# Mutating a minibinder against a family 2 glycosyltransferase

The starting design is a 79-residue minibinder that lays the edge of its β-sheet along a strand of the target, a glycosyltransferase family 2 protein from Enterobacterales.

Target sequence: MKSNTIIDRSCDDDVLLTIAIPTYKRFELLKETLRSVFSLEFNIPIEVIVVDNDPDNSELVLSEMKEFEHCDFIYYKNIENYGMFGNWNQCLNLGRGKLITILHDDDLLCANFPYELERFLKEY

Starting binder sequence: MSLVEYLEERGFKLLPDGSYVKAVNGRRYRVIIYPDEDGSRLVAIERESEDGDHTIIFQSAKQALEFLRLDVDEAPPAN

Folding the sequences together gives this model.
Amino acid sequence: MKSNTIIDRSCDDDVLLTIAIPTYKRFELLKETLRSVFSLEFNIPIEVIVVDNDPDNSELVLSEMKEFEHCDFIYYKNIENYGMFGNWNQCLNLGRGKLITILHDDDLLCANFPYELERFLKEY
Amino acid sequence: MSLVEYLEERGFKLLPDGSYVKAVNGRRYRVIIYPDEDGSRLVAIERESEDGDHTIIFQSAKQALEFLRLDVDEAPPAN
């Protein structure tokens, strides 16, 4: 499986958690999910990646993601539609974190997630 | 169906440390459920395969169950 990088505002190095968001033809839902992620503060090194399973309309990504221009994340776009299972695996393949969470583009990240994650890591 | 009911129904073995393990479809899974007073809040799934090893964190048992239904029940076996 192969993806093109459309946006790359990654932080280098030491990624502990990748928050990966698979999406397909749902920009408005994706934006709500991204707002939930970027509204939270993490005390660990994270990366946010979007993996878009739609191979078409790459030129629309920059305009659709304009509200996040000051946010650090990577937007990947698959060169073809790999299906739901394929796109989940592509999230696993592209994520650099020792830990990964896959957050669907119709889910919100809970406000207490950074706190629960820190508690989990103390015992993990 | 709850995550624990799913794990038991699919034959995951409960270890003394409270995690559930199974090898299936050419992959090995270890499911760790982090309890709190209101029930589980985070689930970690360690997934080992020929294509790589991953530790996947879910913010709820529901999300972890949805992943397992896809990755265990619906995915083709690994090579």

Binder Thr55 and Ile57, on strand 5, pair through their backbones with target Ile100. The binder's sheet covers target Phe120 and Tyr124, while its second helix rests against target Met84, Phe85 and Trp88. All structures and outcomes here are computed predictions, not measurements.

Each step mutates the binder and is compared with the working design, the best one up to that point.

## Step 1: arginine in place of Ile56

Binder Ile56, on strand 5, packs against target Leu92. The mutation brings a large predicted loss and is dropped. Arginine touches target Ile100 and Ile102 instead, and hydrogen bonds from binder Glu46, Arg47 and His54 disappear. A long, charged side chain probably suits this hydrophobic patch poorly.

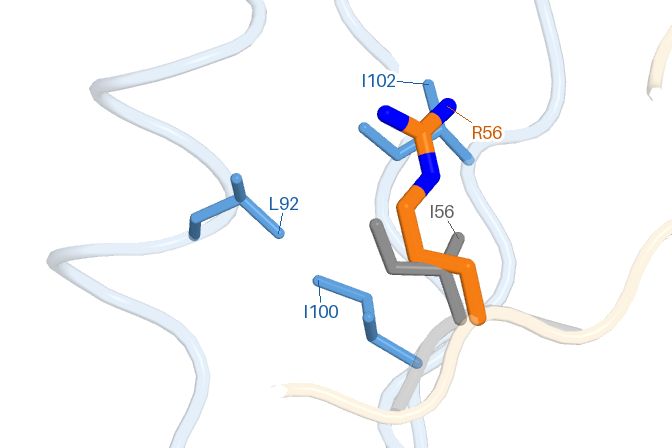
Arginine in place of binder Ile56 near target Leu92, Ile100 and Ile102, with the old side chain gray, the new one orange and target residues blue. These views use one predicted model apiece and draw its polar contacts as dashes; a bond that most other predictions lack is treated as absent in the text.

## Step 2: tryptophan in place of Ile56

The same isoleucine against target Leu92 now becomes aromatic. This variant scores far below the working design and is discarded. Tryptophan keeps Leu92 and reaches target Ile100, but binder His54 loses its hold on Leu92. Taken with arginine, this suggests that the site has little room for anything larger than isoleucine.

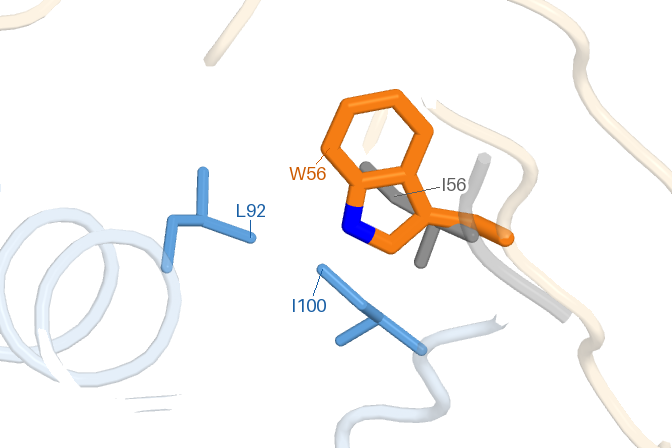
Tryptophan in place of binder Ile56, with target Leu92 and Ile100.

## Step 3: valine in place of Arg27, methionine in place of Thr55 and Gln59

Binder Arg27 grazes target Phe85, and Thr55 packs on target Leu99 while pairing with Ile100. Binder Gln59, in a loop, hydrogen-bonds to the backbone of target Leu108 and Cys110 and packs against Leu109 and Phe113. The combination is much less likely to bind, by the model, and is rejected. No reliable pose emerges, and this step alone cannot say which mutation is responsible.

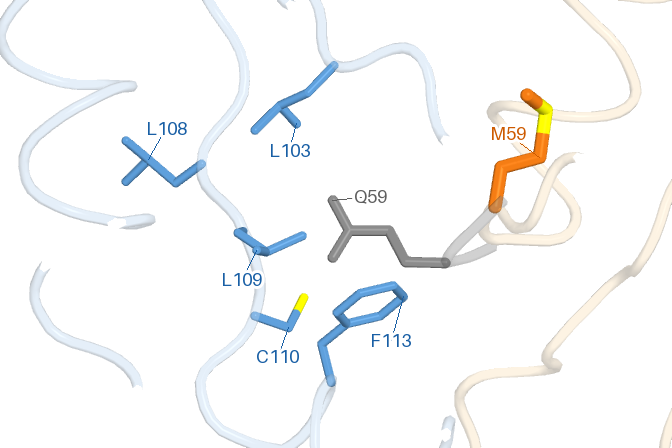
Methionine in place of binder Gln59, overlaid on the earlier pose, with target Leu103, Leu108, Leu109, Cys110 and Phe113.

## Step 4: tryptophan in place of His54

Binder His54, on strand 5, packs against target Leu92 and hydrogen-bonds to its backbone. Tryptophan is predicted to be strongly deleterious, so histidine stays. The model cannot place this variant with confidence; the double ring may simply be too wide.

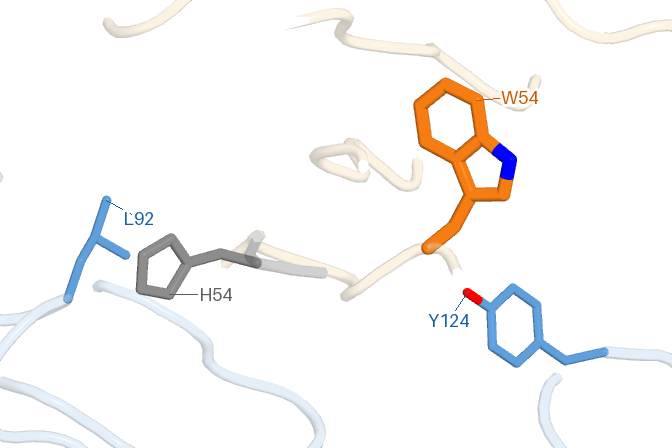
Tryptophan in place of binder His54, overlaid on the earlier pose, with target Leu92 and Tyr124.

## Step 5: serine in place of Asp71

Binder Asp71, on helix 2, only brushes target Phe85. The mutation is predicted to be neutral and is not kept. Serine makes the same glancing contact, so this position probably contributes little.

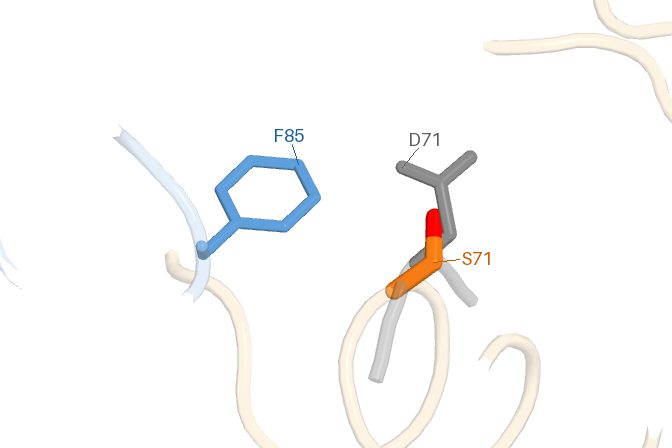
Serine in place of binder Asp71, beside target Phe85.

## Step 6: serine in place of Ile32, arginine in place of Tyr34, phenylalanine in place of Arg47

In the binder's sheet, Ile32 touches target Tyr124, Tyr34 lies against target Arg119, Phe120 and Glu123, and Arg47 hydrogen-bonds to target Asn89. The result is a large predicted loss, and none is retained. Binder Arg34 forms a salt bridge with target Glu123 and Ser32 still touches Tyr124, but Phe47 gives up the Asn89 bond and binder His54 leaves target Leu92. The new bridge apparently cannot offset the combined losses.

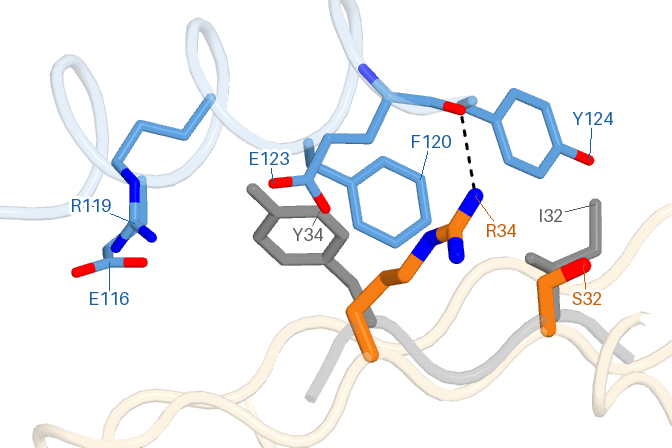
Arginine and serine in place of binder Tyr34 and Ile32, with target Glu116, Arg119, Phe120, Glu123 and Tyr124.

## Step 7: tryptophan in place of Thr55

Binder Thr55 sits against target Leu99 within the strand pairing. Tryptophan is predicted to destabilize the complex severely and is dropped. It adds backbone pairing with target Lys98 and reaches Phe120, yet binder Leu42 loses target Phe113 and Leu117. The ring may wedge the sheet away from the target helix.

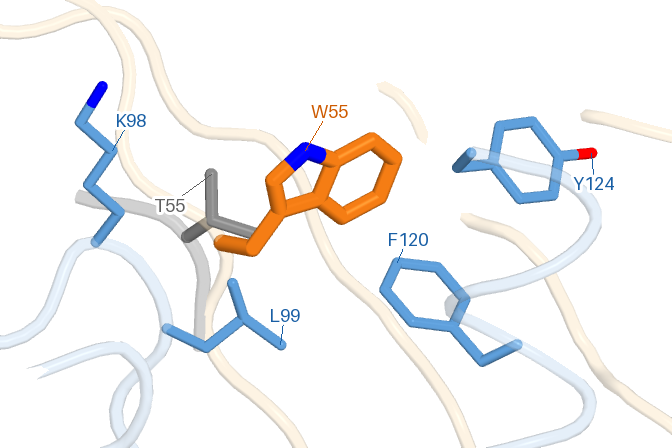
Tryptophan in place of binder Thr55, with target Lys98, Leu99, Phe120 and Tyr124.

## Step 8: methionine in place of Tyr34, isoleucine in place of Glu46, asparagine in place of Arg47

Binder Tyr34 covers target Arg119, Phe120 and Glu123, while binder Glu46 and Arg47 hydrogen-bond to target Tyr124 and Asn89, respectively. The variant scores below the working design, which stands. Methionine still packs against the target helix, but neither Ile46 nor Asn47 makes a lasting contact. Losing their polar links is one plausible cost.

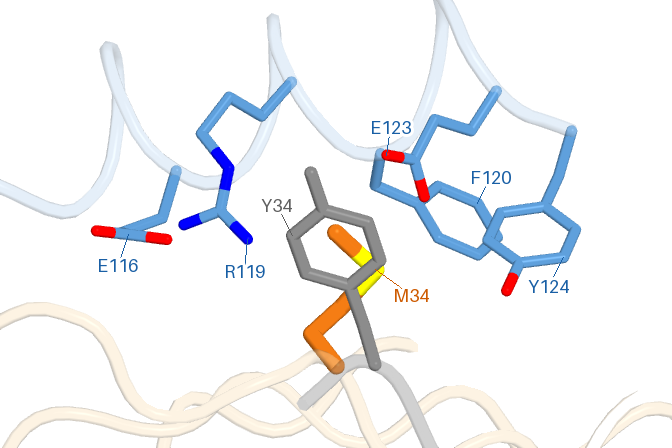
Methionine in place of binder Tyr34, with target Glu116, Arg119, Phe120, Glu123 and Tyr124.

## Step 9: methionine in place of Gln59

Binder Gln59, which bonds to the backbone of target Leu108 and Cys110, now changes alone. The variant is far less likely to bind, by the model, and is discarded. Again there is no trustworthy pose, so this mutation could by itself account for step 3. Methionine has a similar length but lacks the amide that probably anchors this loop.

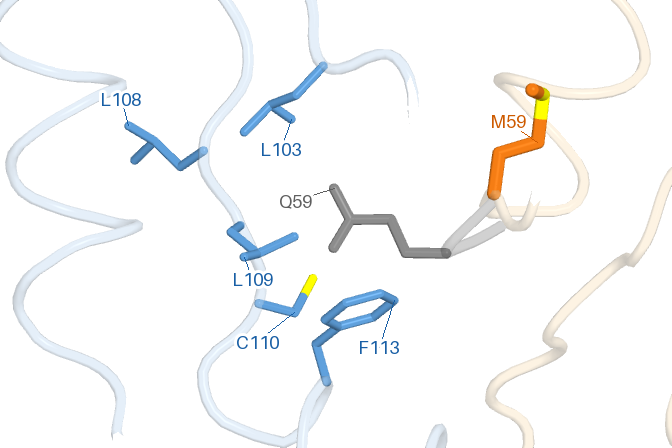
Methionine in place of binder Gln59, overlaid on the earlier pose, with target Leu103, Leu108, Leu109, Cys110 and Phe113.

## Step 10: leucine in place of Tyr34, tyrosine in place of Arg47, arginine in place of Ala75

Binder Tyr34 and Arg47 hold the contacts described in step 8, and Ala75, in the binder's tail, touches target Phe85. The trio gives a predicted loss and is set aside. Leucine keeps target Arg119 and Phe120 but not Glu123, Tyr47 only skims target Leu92, and Arg75 finds no stable partner. Each gives something up, so the cause is unresolved.

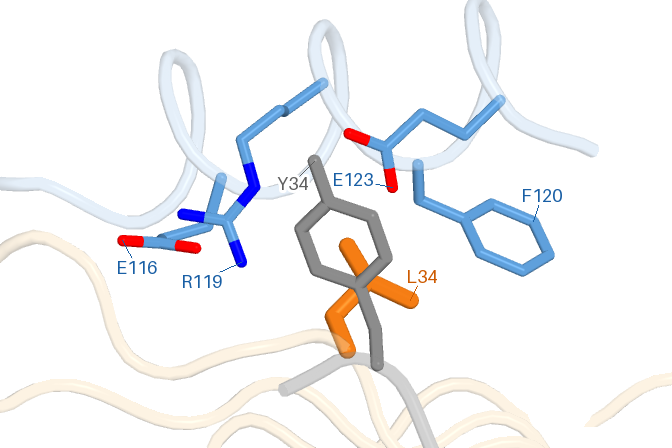
Leucine in place of binder Tyr34, with target Glu116, Arg119, Phe120 and Glu123.

## Step 11: glutamate in place of Ile57, phenylalanine in place of Leu70, leucine in place of Ala75

Binder Ile57 packs among target Leu99, Phe113 and Phe120, Leu70 meets target Met84, Phe85 and Trp88, and Ala75 also touches Phe85. The set is predicted to be highly deleterious and is rejected. The binder's placement becomes uncertain. Burying glutamate among hydrophobic residues is a likely problem, though the larger side chains may also clash.

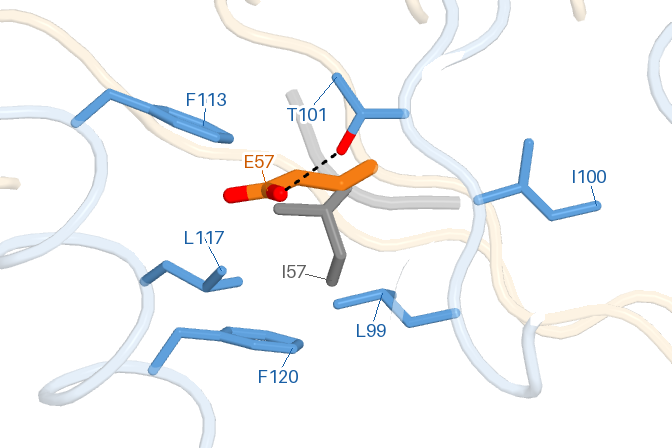
Glutamate in place of binder Ile57, with target Leu99, Ile100, Thr101, Phe113, Leu117 and Phe120.

## Step 12: isoleucine in place of His54

Binder His54 offers target Leu92 both packing and a backbone hydrogen bond. Isoleucine is predicted to destabilize the complex and is not kept. It preserves the packing but cannot make that bond, and binder Arg47 loses target Asn89. A branched side chain may fit here less well than a single flat ring.

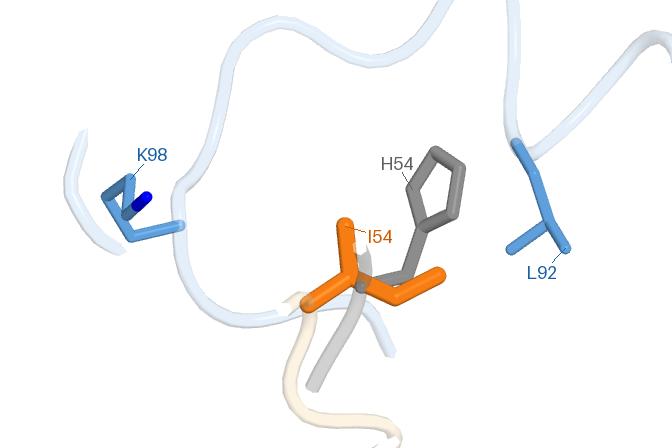
Isoleucine in place of binder His54, with target Leu92 and Lys98.

## Step 13: arginine in place of Glu66

Binder Glu66, on helix 2, has no consistent contact with the target. The mutation is a predicted gain and joins the working design. Arginine packs on target His104 and forms salt bridges with Asp106 and Asp107. Reversing the charge likely turns repulsion from this acidic loop into attraction. Binder Ile57 also trades target Leu99 and Phe113 for Leu17, and binder Phe67 gains target Ile102.

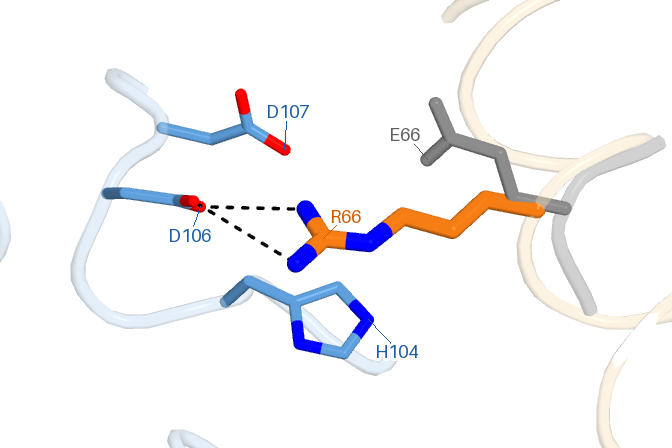
Arginine in place of binder Glu66, with target His104, Asp106 and Asp107.

## Step 14: tryptophan in place of Ala44, lysine in place of Arg66, serine in place of Ala75

Binder Ala44 touches target Phe120, Arg66 bridges target Asp106 and Asp107, and Ala75 meets target Phe85. This variant scores below the working design, so Arg66 and both alanines remain. Lysine keeps Asp107 but loses Asp106, tryptophan reaches target Leu99, and serine hardly contacts Phe85. The missing bridge, the added bulk or the looser tail could each contribute.

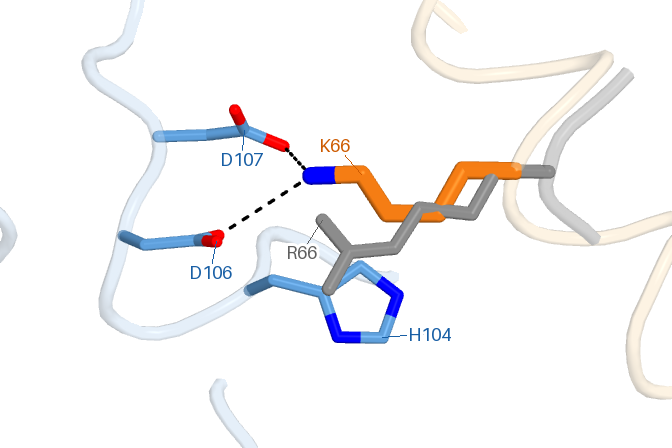
Lysine in place of binder Arg66, with target His104, Asp106 and Asp107.

## Step 15: tyrosine in place of His54, isoleucine in place of Thr55, arginine in place of Lys62

Binder His54 still bonds to target Leu92. Binder Thr55 now packs on target Leu99 and Tyr124 and hydrogen-bonds to the latter, while Lys62, on helix 2, has no regular partner. The combination is more likely to bind, by the model, and all three are carried forward.

Tyrosine spans target Leu92 and Ile100, isoleucine preserves the packing and strand pairing, and arginine forms a salt bridge with target Asp107. Better hydrophobic cover and charge pairing plausibly outweigh the lost side-chain hydrogen bonds, but no single mutation can take the credit.

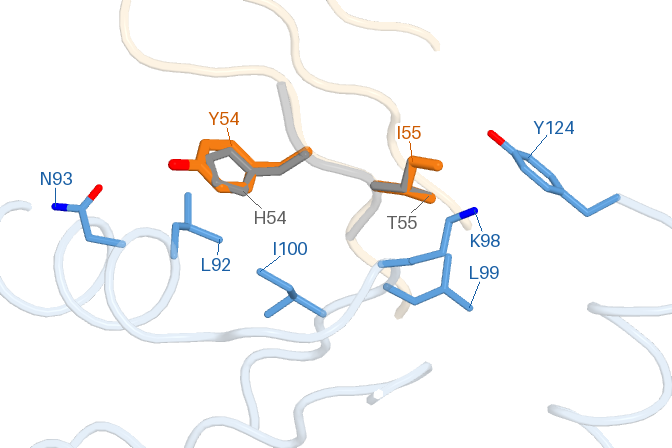
Isoleucine and tyrosine in place of binder Thr55 and His54, with target Leu92, Asn93, Lys98, Leu99, Ile100 and Tyr124.

## Step 16: methionine in place of Arg66

Binder Arg66 lies against target His104 and pairs with Asp106 and Asp107. Methionine is predicted to be deleterious, and arginine stays. The His104 packing survives without the salt bridges, suggesting that positive charge itself matters, beyond just removing the original glutamate.

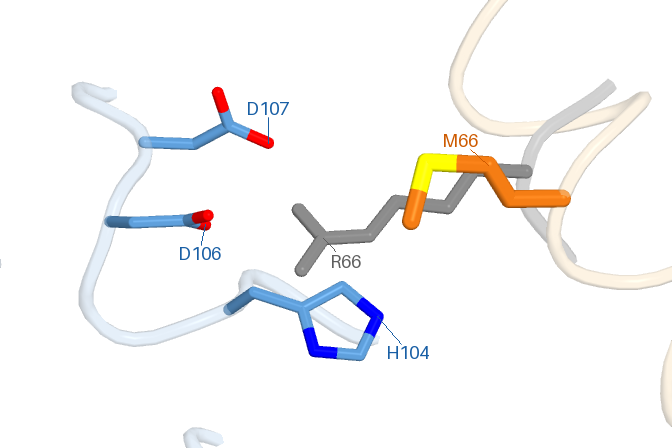
Methionine in place of binder Arg66, with target His104, Asp106 and Asp107.

## Step 17: valine in place of Ile57

Binder Ile57 packs on target Leu17 and Phe120, and its backbone bonds to target Ile100 and Thr101. Valine scores about level with the working design and is not adopted. Leu17 drops out while Phe120 and the backbone bonds remain, so a slightly smaller branched hydrophobe seems sufficient.

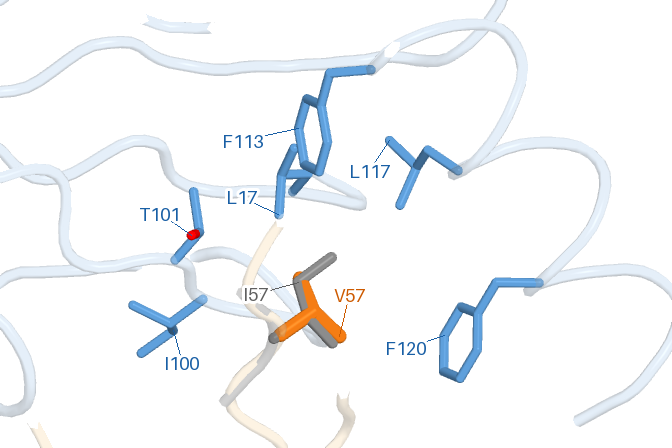
Valine in place of binder Ile57, with target Leu17, Ile100, Thr101, Phe113, Leu117 and Phe120.

## Step 18: lysine in place of Leu42, tyrosine in place of Arg47, valine in place of Phe58

Binder Leu42 touches target Phe120, Arg47 engages target Asn89 and Leu92, and Phe58 packs on target Ile102. The predicted loss is large, and the set is dropped. No dependable pose is found. Disturbing hydrophobic packing in two places while removing a hydrogen bond may be too much at once.

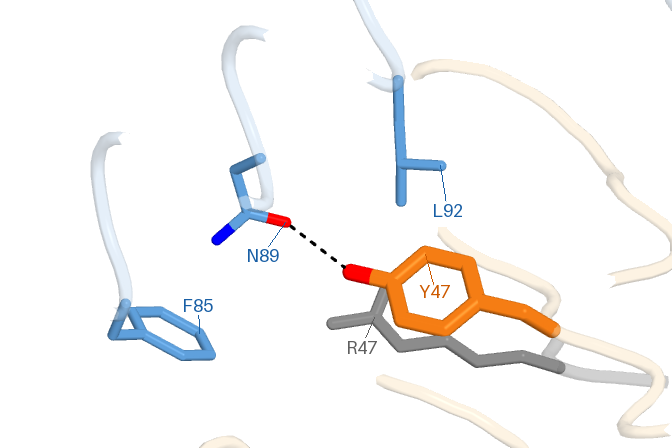
Tyrosine in place of binder Arg47, with target Phe85, Asn89 and Leu92.

## Step 19: aspartate in place of Glu74

Binder Glu74, on helix 2, makes no sustained target contact. The mutation is predicted to be neutral and is left out. Aspartate likewise stays clear of the target, which probably explains the indifference.

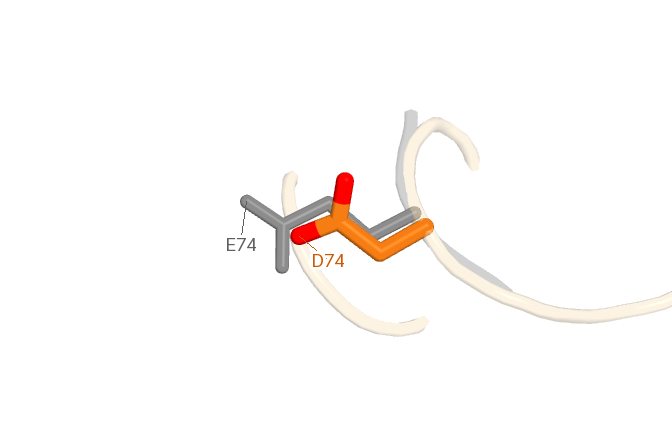
Aspartate in place of binder Glu74, with no target residue close enough to draw.

## The final design and what the target favors

The best design overall comes from step 15. It carries Tyr54, Ile55, Arg62 and Arg66, scores far above the start and has a confidently predicted interface.

Final binder sequence: MSLVEYLEERGFKLLPDGSYVKAVNGRRYRVIIYPDEDGSRLVAIERESEDGDYIIIFQSARQALRFLRLDVDEAPPAN

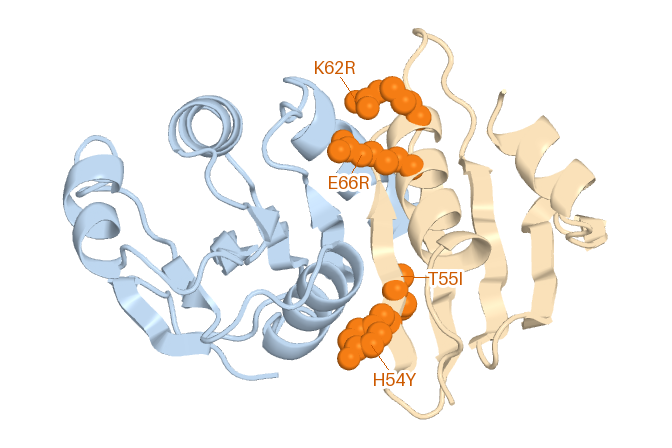
The final complex, with the target pale blue, the binder pale orange and the side chains that differ from the start as orange spheres.

The predictions favor an edge strand paired with target Ile100 and lined with hydrophobic side chains of modest size: isoleucine at binder positions 55 and 56, and isoleucine or valine at 57. Tyrosine fits at 54, though it is tested only in combination. Binder Gln59 appears to need its amide for the backbone of target Leu108 and Cys110.

On helix 2, they favor positive charge facing target Asp106 and Asp107, most clearly arginine at 66, with Arg62 a plausible addition. Binder Tyr34, Leu42 and Ala44 cover target Phe120, Arg47 bonds to target Asn89, and Phe58, Phe67 and Leu70 pack around target Ile102 and Trp88; none of these is tested alone. Binder positions 71 and 74 tolerate the mutations tried.

The predictions argue against tryptophan at binder positions 54 to 56, isoleucine at 54, arginine at 56, methionine at 59, and an acidic or uncharged side chain at 66.